The target is a putative N-acetyltransferase from Pseudomonadota.

Target sequence: MSLEIRIATSTDAFEACSVLRRSIVECCSLDHRDDPAILEAWLGNKTPQMVACWFASPTNFSLVAVEQGAVVGVGLLTRAGKLALCYLLPEAQGRGAGKALVEGLEAQAREWGIKALQLHSTASSQAFFVKQGYVEAGNVRSPYGVETIFCWKQIDPAGIASGDPKRKRFCNCNSA

Starting minibinder sequence: MDLEKLSKEELLDIMEYFYERFFDLTQVIAAHGGKNKGLIEEADAFKSAFDKFDVVYKRRFVKNR

The predicted pose of the binder on its target:
Amino acid sequence: MSLEIRIATSTDAFEACSVLRRSIVECCSLDHRDDPAILEAWLGNKTPQMVACWFASPTNFSLVAVEQGAVVGVGLLTRAGKLALCYLLPEAQGRGAGKALVEGLEAQAREWGIKALQLHSTASSQAFFVKQGYVEAGNVRSPYGVETIFCWKQIDPAGIASGDPKRKRFCNCNSA
Amino acid sequence: MDLEKLSKEELLDIMEYFYERFFDLTQVIAAHGGKNKGLIEEADAFKSAFDKFDVVYKRRFVKNR
Repeated sequence: MSLEIRIATSTDAFEACSVLRRSIVECCSLDHRDDPAILEAWLGNKTPQMVACWFASPTNFSLVAVEQGAVVGVGLLTRAGKLALCYLLPEAQGRGAGKALVEGLEAQAREWGIKALQLHSTASSQAFFVKQGYVEAGNVRSPYGVETIFCWKQIDPAGIASGDPKRKRFCNCNSA
Repeated sequence: MDLEKLSKEELLDIMEYFYERFFDLTQVIAAHGGKNKGLIEEADAFKSAFDKFDVVYKRRFVKNR
């Protein structure tokens, strides 16, 4: 079973959107607890049109994880140094796809000269990001009503280890 | 503002500012039921600003045009 990590393009948008929506519904129940208001708000901007827009922006670097020709994971890094997306299908978890996505995004952050990455982890993905070396730094409530954990990681060991994030961007990072 | 005089990095920084505002507003719009016309118009304004800079960026810095 081969895993491929590749740059996402607009032609991936429909399949990637399905991954985002399925991952939120099926893998984040600790966070949304099946509350229809939370789910509606969280899913409301996850459309194929929005995903295509996110992949097309030159301010983003986006990856898909592919297994057996199917998109099973989506990752997105912004130029501001935020891991804005990290989502996997439930059936793709536990096989290294999440780690491979994060490693690919971190590699691009180094190419962009970003010294530290930031993210807002769900409760569902908290242990995964700690295992990837991210440091928890407090709770932040998302616009969707989900309490997230702000996390950061130094990418360049010679860089500044801690500093204020420039901006926050809410994401749902559903780990492997 | 003369968009032709901006560097590649200056254009990308400006585009990131508008895009992040647009992205954030789409999440707020969804949280308010998706029908707030004022918020939608504001998000559209940020996206329109981004698109104007994006046209210039692609013309000046994307090889496959």

All structures and binding effects described here, however plausible, are computed rather than measured.

## Candidate 1: p.Lys58Arg

Predicted affinity after p.Lys58Arg stands above that of the starting design, the initial template. Lys58, in binder helix 2, has no stable contact with the target, whereas arginine hydrogen-bonds to the backbone of target Ala56. Its longer reach and additional donor groups probably make this bond accessible. This candidate becomes the template.

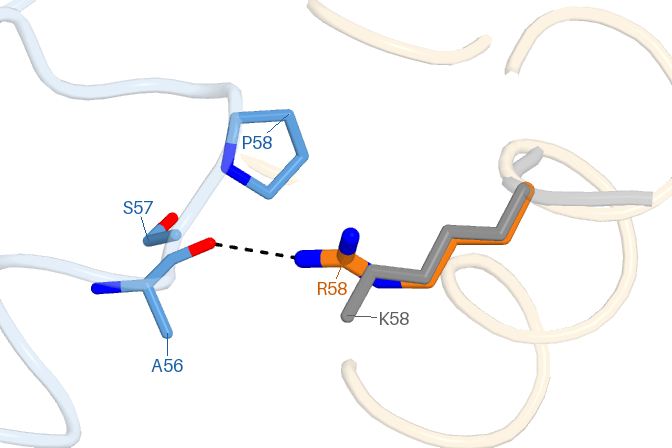
The p.Lys58Arg site, with the old side chain in gray, the new one in orange, and target Ala56, Ser57 and Pro58 in blue. Dashes in these pictures mark polar contacts in a single prediction; the text counts only contacts that most of the models share.

## Candidate 2: p.Tyr19Phe

Due to p.Tyr19Phe, the modelled interaction is greatly reinforced. Tyr19, in binder helix 1, hydrogen-bonds to the backbone of target Cys53 and Trp54 and rests against Trp54 and Ser57. Phenylalanine gives up those bonds and packs against all three residues, while binder Lys47 regains contact with target Cys53. Burying the hydroxyl may cost more than its hydrogen bonds repay. The edit is carried forward.

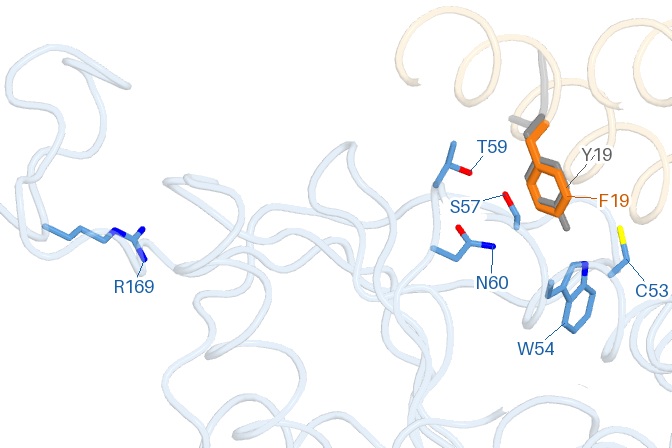
The p.Tyr19Phe site with target Cys53, Trp54, Ser57 and nearby residues.

## Candidate 3: p.Gln27Tyr

The edit p.Gln27Tyr is predicted to render the binder less potent at binding the target. Gln27, in binder helix 1, hydrogen-bonds to target Lys46 and the Ala41 backbone, and lies against Asn45, Pro143 and Tyr144. Tyrosine preserves all of these except the backbone bond, whose loss likely outweighs new packing between binder Thr26 and target Asn45. The template is unchanged.

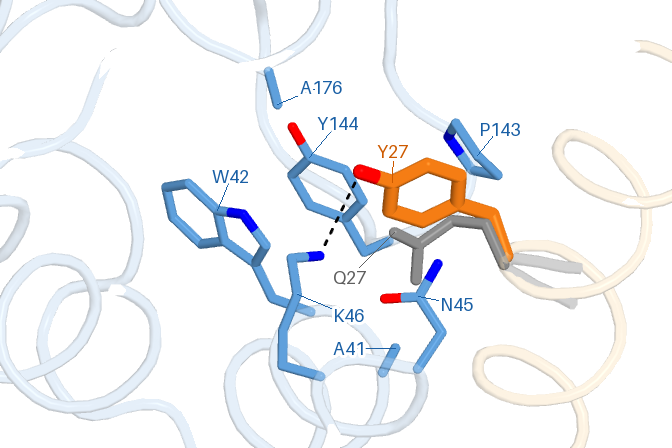
The p.Gln27Tyr site with target Ala41, Asn45, Lys46, Pro143 and Tyr144.

## Candidate 4: p.Gln27Arg

Computed affinity after p.Gln27Arg falls far below that of the template. The candidate cannot be placed reliably on the target, so its contacts are unknown. A long, positive side chain near target Lys46 could be a poor substitute for the neutral amide, but this is conjecture. The binder keeps Gln27.

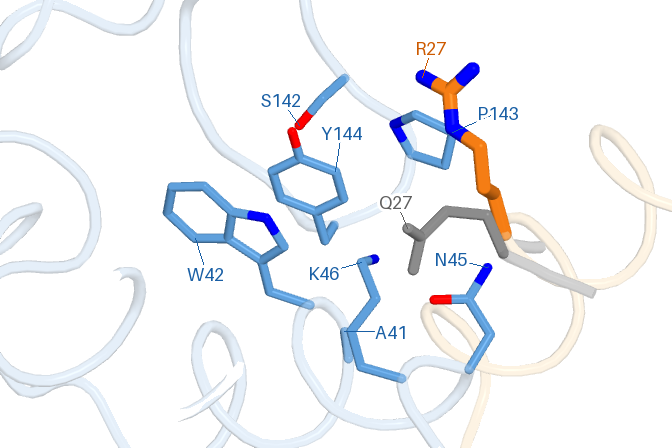
The p.Gln27Arg variant overlaid on the template's pose, with target Ala41, Asn45, Lys46, Pro143 and Tyr144.

## Candidate 5: p.Asn36His

With p.Asn36His, the predicted interaction is essentially undisturbed. Neither asparagine nor histidine engages the target consistently from this binder loop, which fits the neutral result. The edit is not adopted.

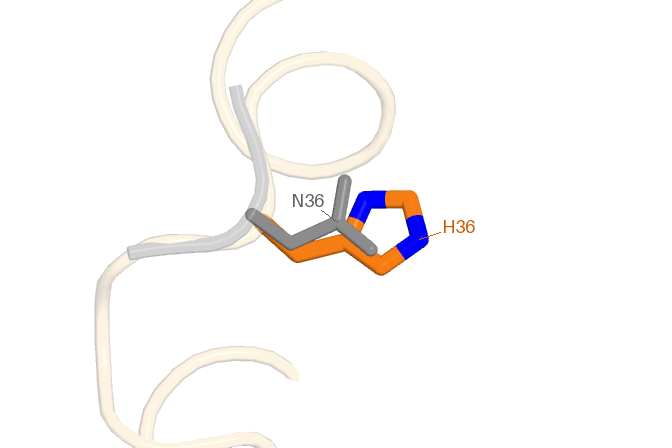
The p.Asn36His site, with no target residue near enough to show.

## Candidate 6: p.Leu3Lys

The edit p.Leu3Lys is expected to make the binder more potent at binding the target. Position 3 lies in the binder's N-terminal loop, and neither residue makes a lasting target contact, so the contacts do not explain the gain. Lysine may simply suit a solvent-facing position better than leucine. This candidate becomes the template.

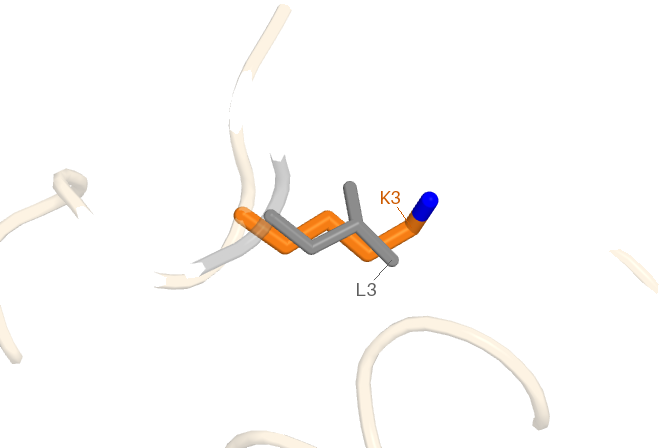
The p.Leu3Lys site, with no target residue within drawing range.

## Candidate 7: p.Thr26Met

Modelled affinity after p.Thr26Met stands far below that of the template. Thr26, in binder helix 1, hydrogen-bonds to target Asn45 and packs against Met50. Methionine, lacking a hydroxyl, retains only the packing. Neighboring binder Gln27 also loses its bond to target Ala41 and its contact with Asn45, suggesting that the disruption spreads. New packing by binder Ala30 and rearranged polar contacts at binder Glu16 apparently do not compensate. The edit is dropped.

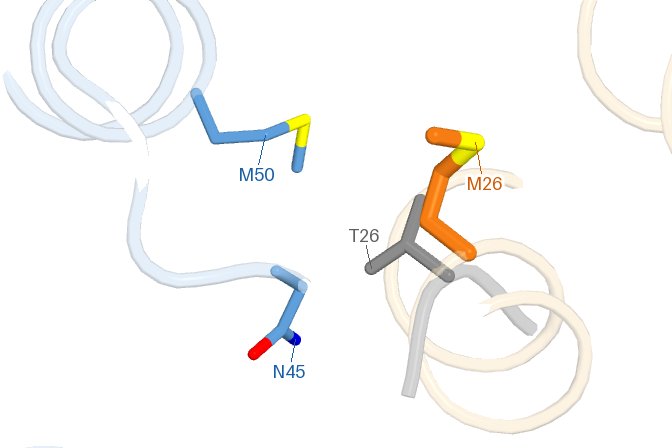
The p.Thr26Met site with target Asn45 and Met50.

## Candidate 8: p.Thr26Leu

Due to p.Thr26Leu, the computed interaction is severely undermined. Leucine touches both target Asn45 and Met50 but cannot reproduce threonine's hydrogen bond. The backbone of binder Phe23 picks up a bond to Asn45 and binder Glu16 switches partners, but binder Gln27 loses its bonds to target Ala41 and Lys46. Nonpolar packing seems a poor replacement for this polar network. The template keeps Thr26.

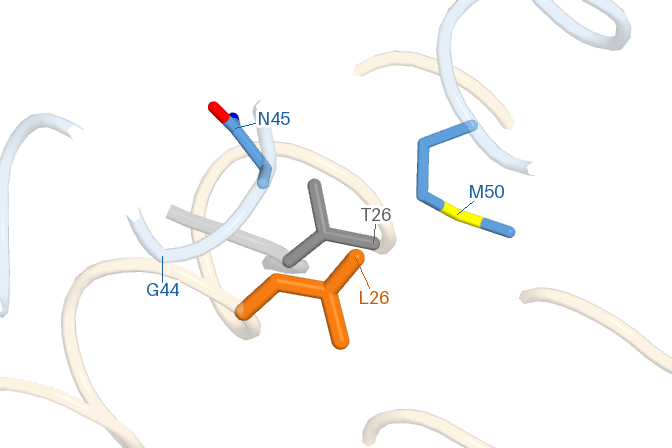
The p.Thr26Leu site with target Gly44, Asn45 and Met50.

## Candidate 9: p.Asp54Leu

The edit p.Asp54Leu lowers the binder's predicted binding potency. Asp54, in binder helix 2, only grazes target Pro58, whereas leucine packs against it. Elsewhere, binder Gln27 and Lys47 lose their packing with target Asn45 and Cys53, respectively, and binder Glu16 trades its bond to target Thr59 for links to Arg79 and Ala80. The local gain may come at the expense of overall fit. The edit is not retained.

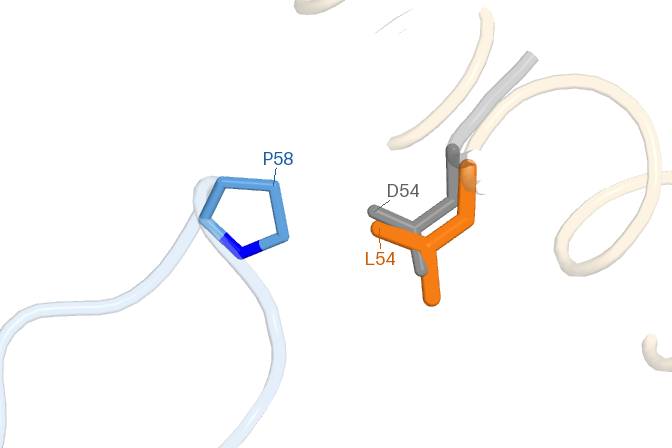
The p.Asp54Leu site with target Pro58.

## Candidate 10: p.Glu9Asn

Predicted affinity after p.Glu9Asn stands about level with that of the template. Glu9, in binder helix 1, forms a salt bridge with target Arg79, which the shorter, neutral asparagine hardly reaches. The bridge appears dispensable, perhaps because binder Asp13 also pairs with Arg79 in the template. Glu9 stays.

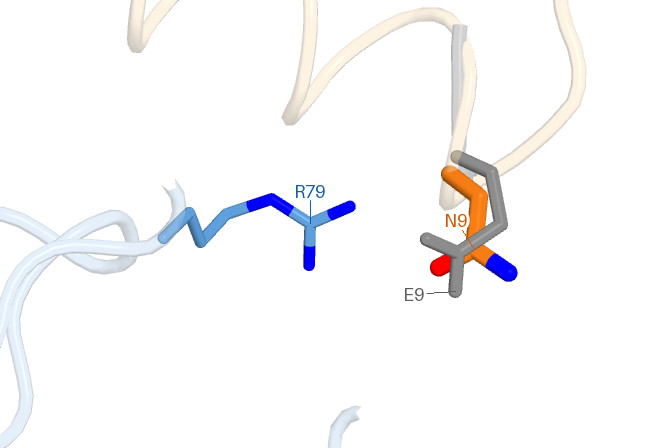
The p.Glu9Asn site with target Arg79.

## Candidate 11: p.Phe50Val

Due to p.Phe50Val, the modelled interaction is undermined. Phe50, in binder helix 2, lies against target Ser57, a contact that valine is presumably too short to maintain. Binder Asp54 gains packing with target Pro58, but this does not appear to make up the loss. The template is unchanged.

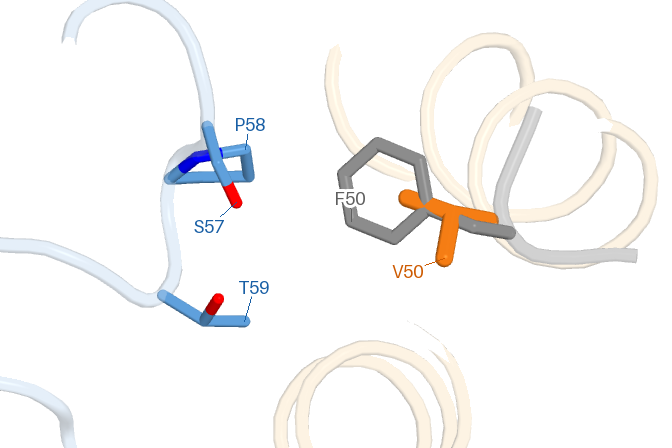
The p.Phe50Val site with target Ser57, Pro58 and Thr59.

## Candidate 12: p.Asn36Asp

The edit p.Asn36Asp is predicted to leave the binder about as potent at binding as before. Like asparagine, aspartate at this binder loop position has no persistent target partner, so the added negative charge probably has little bearing on the interface. The template keeps Asn36.

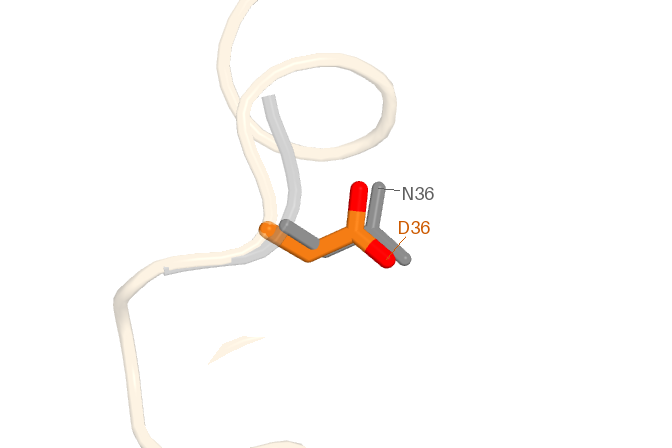
The p.Asn36Asp site, with no target residue close enough to appear.

## Candidate 13: p.Thr26Tyr

Computed affinity after p.Thr26Tyr stands below that of the template. Tyrosine keeps the contact with target Met50 but not the hydrogen bond to Asn45. Binder Phe19 shifts from target Cys53 to Asn60, binder Phe22 leaves Met50, and binder Ala30 meets Asn45. As with methionine and leucine, the bond between binder Gln27 and target Ala41 disappears. Since the bulkier tyrosine costs less than either, lost hydrogen bonds are a likelier common cause than size alone. The edit is dropped.

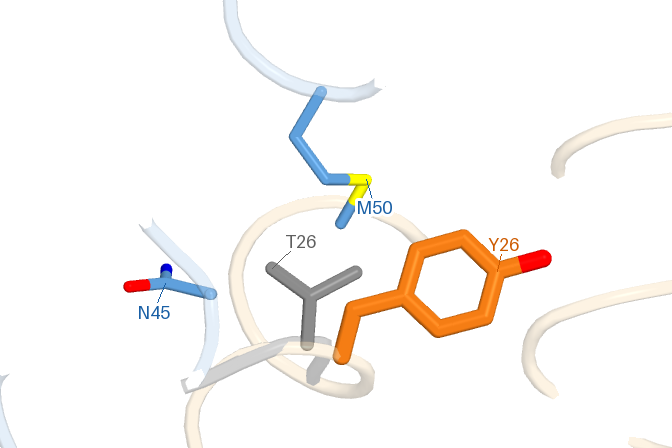
The p.Thr26Tyr site with target Asn45 and Met50.

## Candidate 14: p.Gln27Phe

Due to p.Gln27Phe, the predicted interaction is weakened. The ring still packs against target Asn45, Pro143 and Tyr144 but cannot hydrogen-bond to Ala41 or Lys46. Binder Thr26 and Ala30 gain packing, while binder Ala31 parts from target Pro143. Tyrosine keeps the Lys46 bond and also falls short, which points to the Ala41 backbone bond as glutamine's advantage. Gln27 stays in the template.

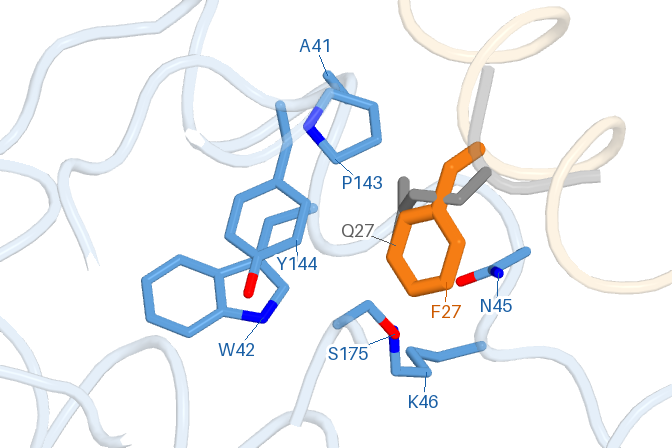
The p.Gln27Phe site with target Ala41, Asn45, Lys46, Pro143 and Tyr144.

## Candidate 15: p.Glu16Gln

The edit p.Glu16Gln makes no clear difference to expected binding potency. Glu16, in binder helix 1, hydrogen-bonds to target Thr59 and packs against Thr59, Arg79 and Ala80. Glutamine retains only the packing with Thr59 and Ala80, implying that the charge and hydrogen bond contribute little. The edit is not adopted.

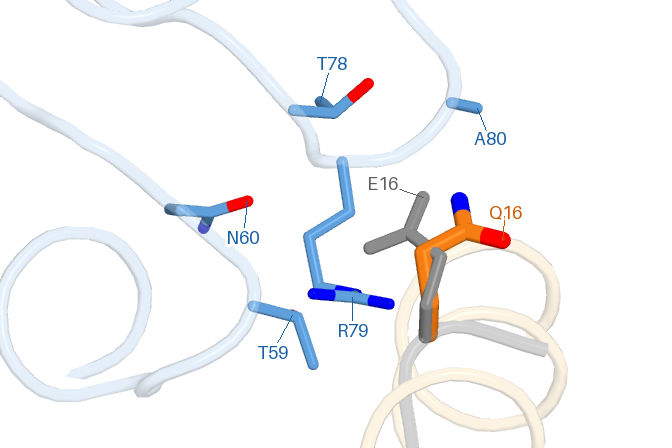
The p.Glu16Gln site with target Thr59, Arg79, Ala80 and their neighbors.

## Candidate 16: p.Phe23Leu

Modelled affinity after p.Phe23Leu stands below that of the template. Phe23, in binder helix 1, rests against target Trp54, and leucine touches both Trp54 and Met50. However, binder Thr26 and Gln27 lose packing with target Met50 and Asn45, respectively, and binder Glu16 changes its hydrogen-bond partner. The flat aromatic ring may seat the helix better than a branched side chain does. The template keeps Phe23.

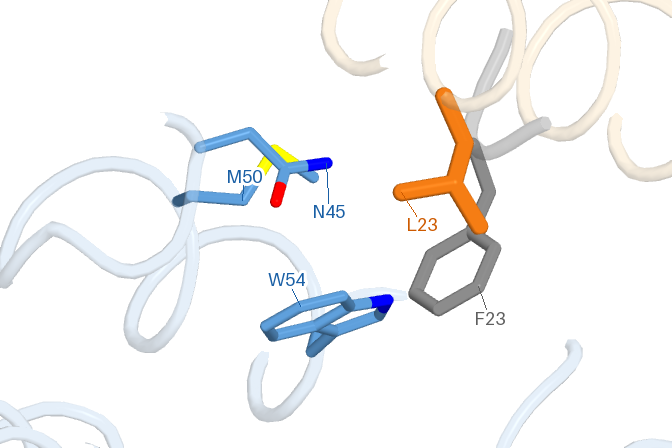
The p.Phe23Leu site with target Asn45, Met50 and Trp54.

## Candidate 17: p.Glu16Ala

With p.Glu16Ala, the computed interaction is largely undisturbed. Alanine loses the hydrogen bond to target Thr59 and the contact with Ala80 but still touches Thr59 and Arg79. Binder Glu20 gains a bond to target Thr78. Together with the glutamine result, this suggests a tolerant position. The template is unchanged.

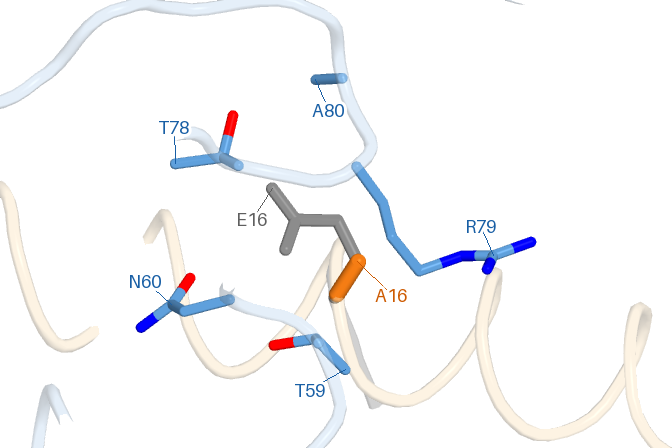
The p.Glu16Ala site with target Thr59, Thr78, Arg79 and Ala80.

## Final design and target preferences

The best design is candidate 6, which combines p.Leu3Lys, p.Tyr19Phe and p.Lys58Arg. It is predicted to bind far better than the starting design, and its interface is modelled with confidence.

Final sequence: MDKEKLSKEELLDIMEYFFERFFDLTQVIAAHGGKNKGLIEEADAFKSAFDKFDVVYRRRFVKNR

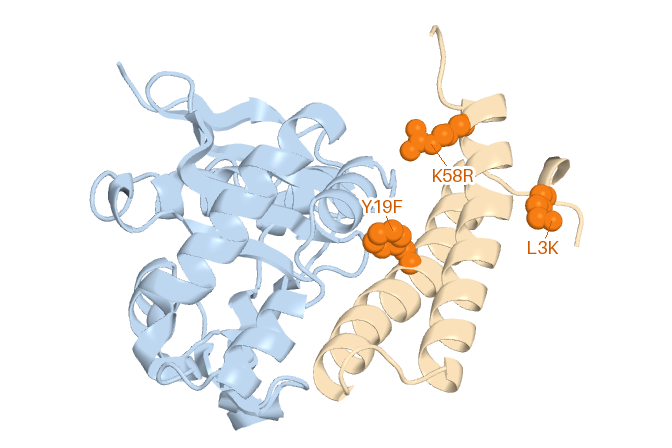
The whole final complex, with the target in pale blue, the binder in pale orange, and the side chains from p.Leu3Lys, p.Tyr19Phe and p.Lys58Arg as orange spheres.

The predictions favor nonpolar aromatic rings against the target surface around Trp54 and Ser57. Phenylalanine is preferred to tyrosine at binder position 19, to leucine at 23 and to valine at 50. They also favor binder Arg58, which reaches the backbone of target Ala56, and binder Lys3, although no contact accounts for its benefit.

Around target Ala41, Asn45 and Lys46, the predictions favor the neutral hydrogen-bonding side chains of binder Thr26 and Gln27. Binder positions 9, 16 and 36 tolerate the edits tried. The choices to avoid are larger, more hydrophobic residues at binder position 26, aromatic residues or arginine at 27, and leucine at 54. Extra packing is not expected to improve binding where it displaces the existing polar network.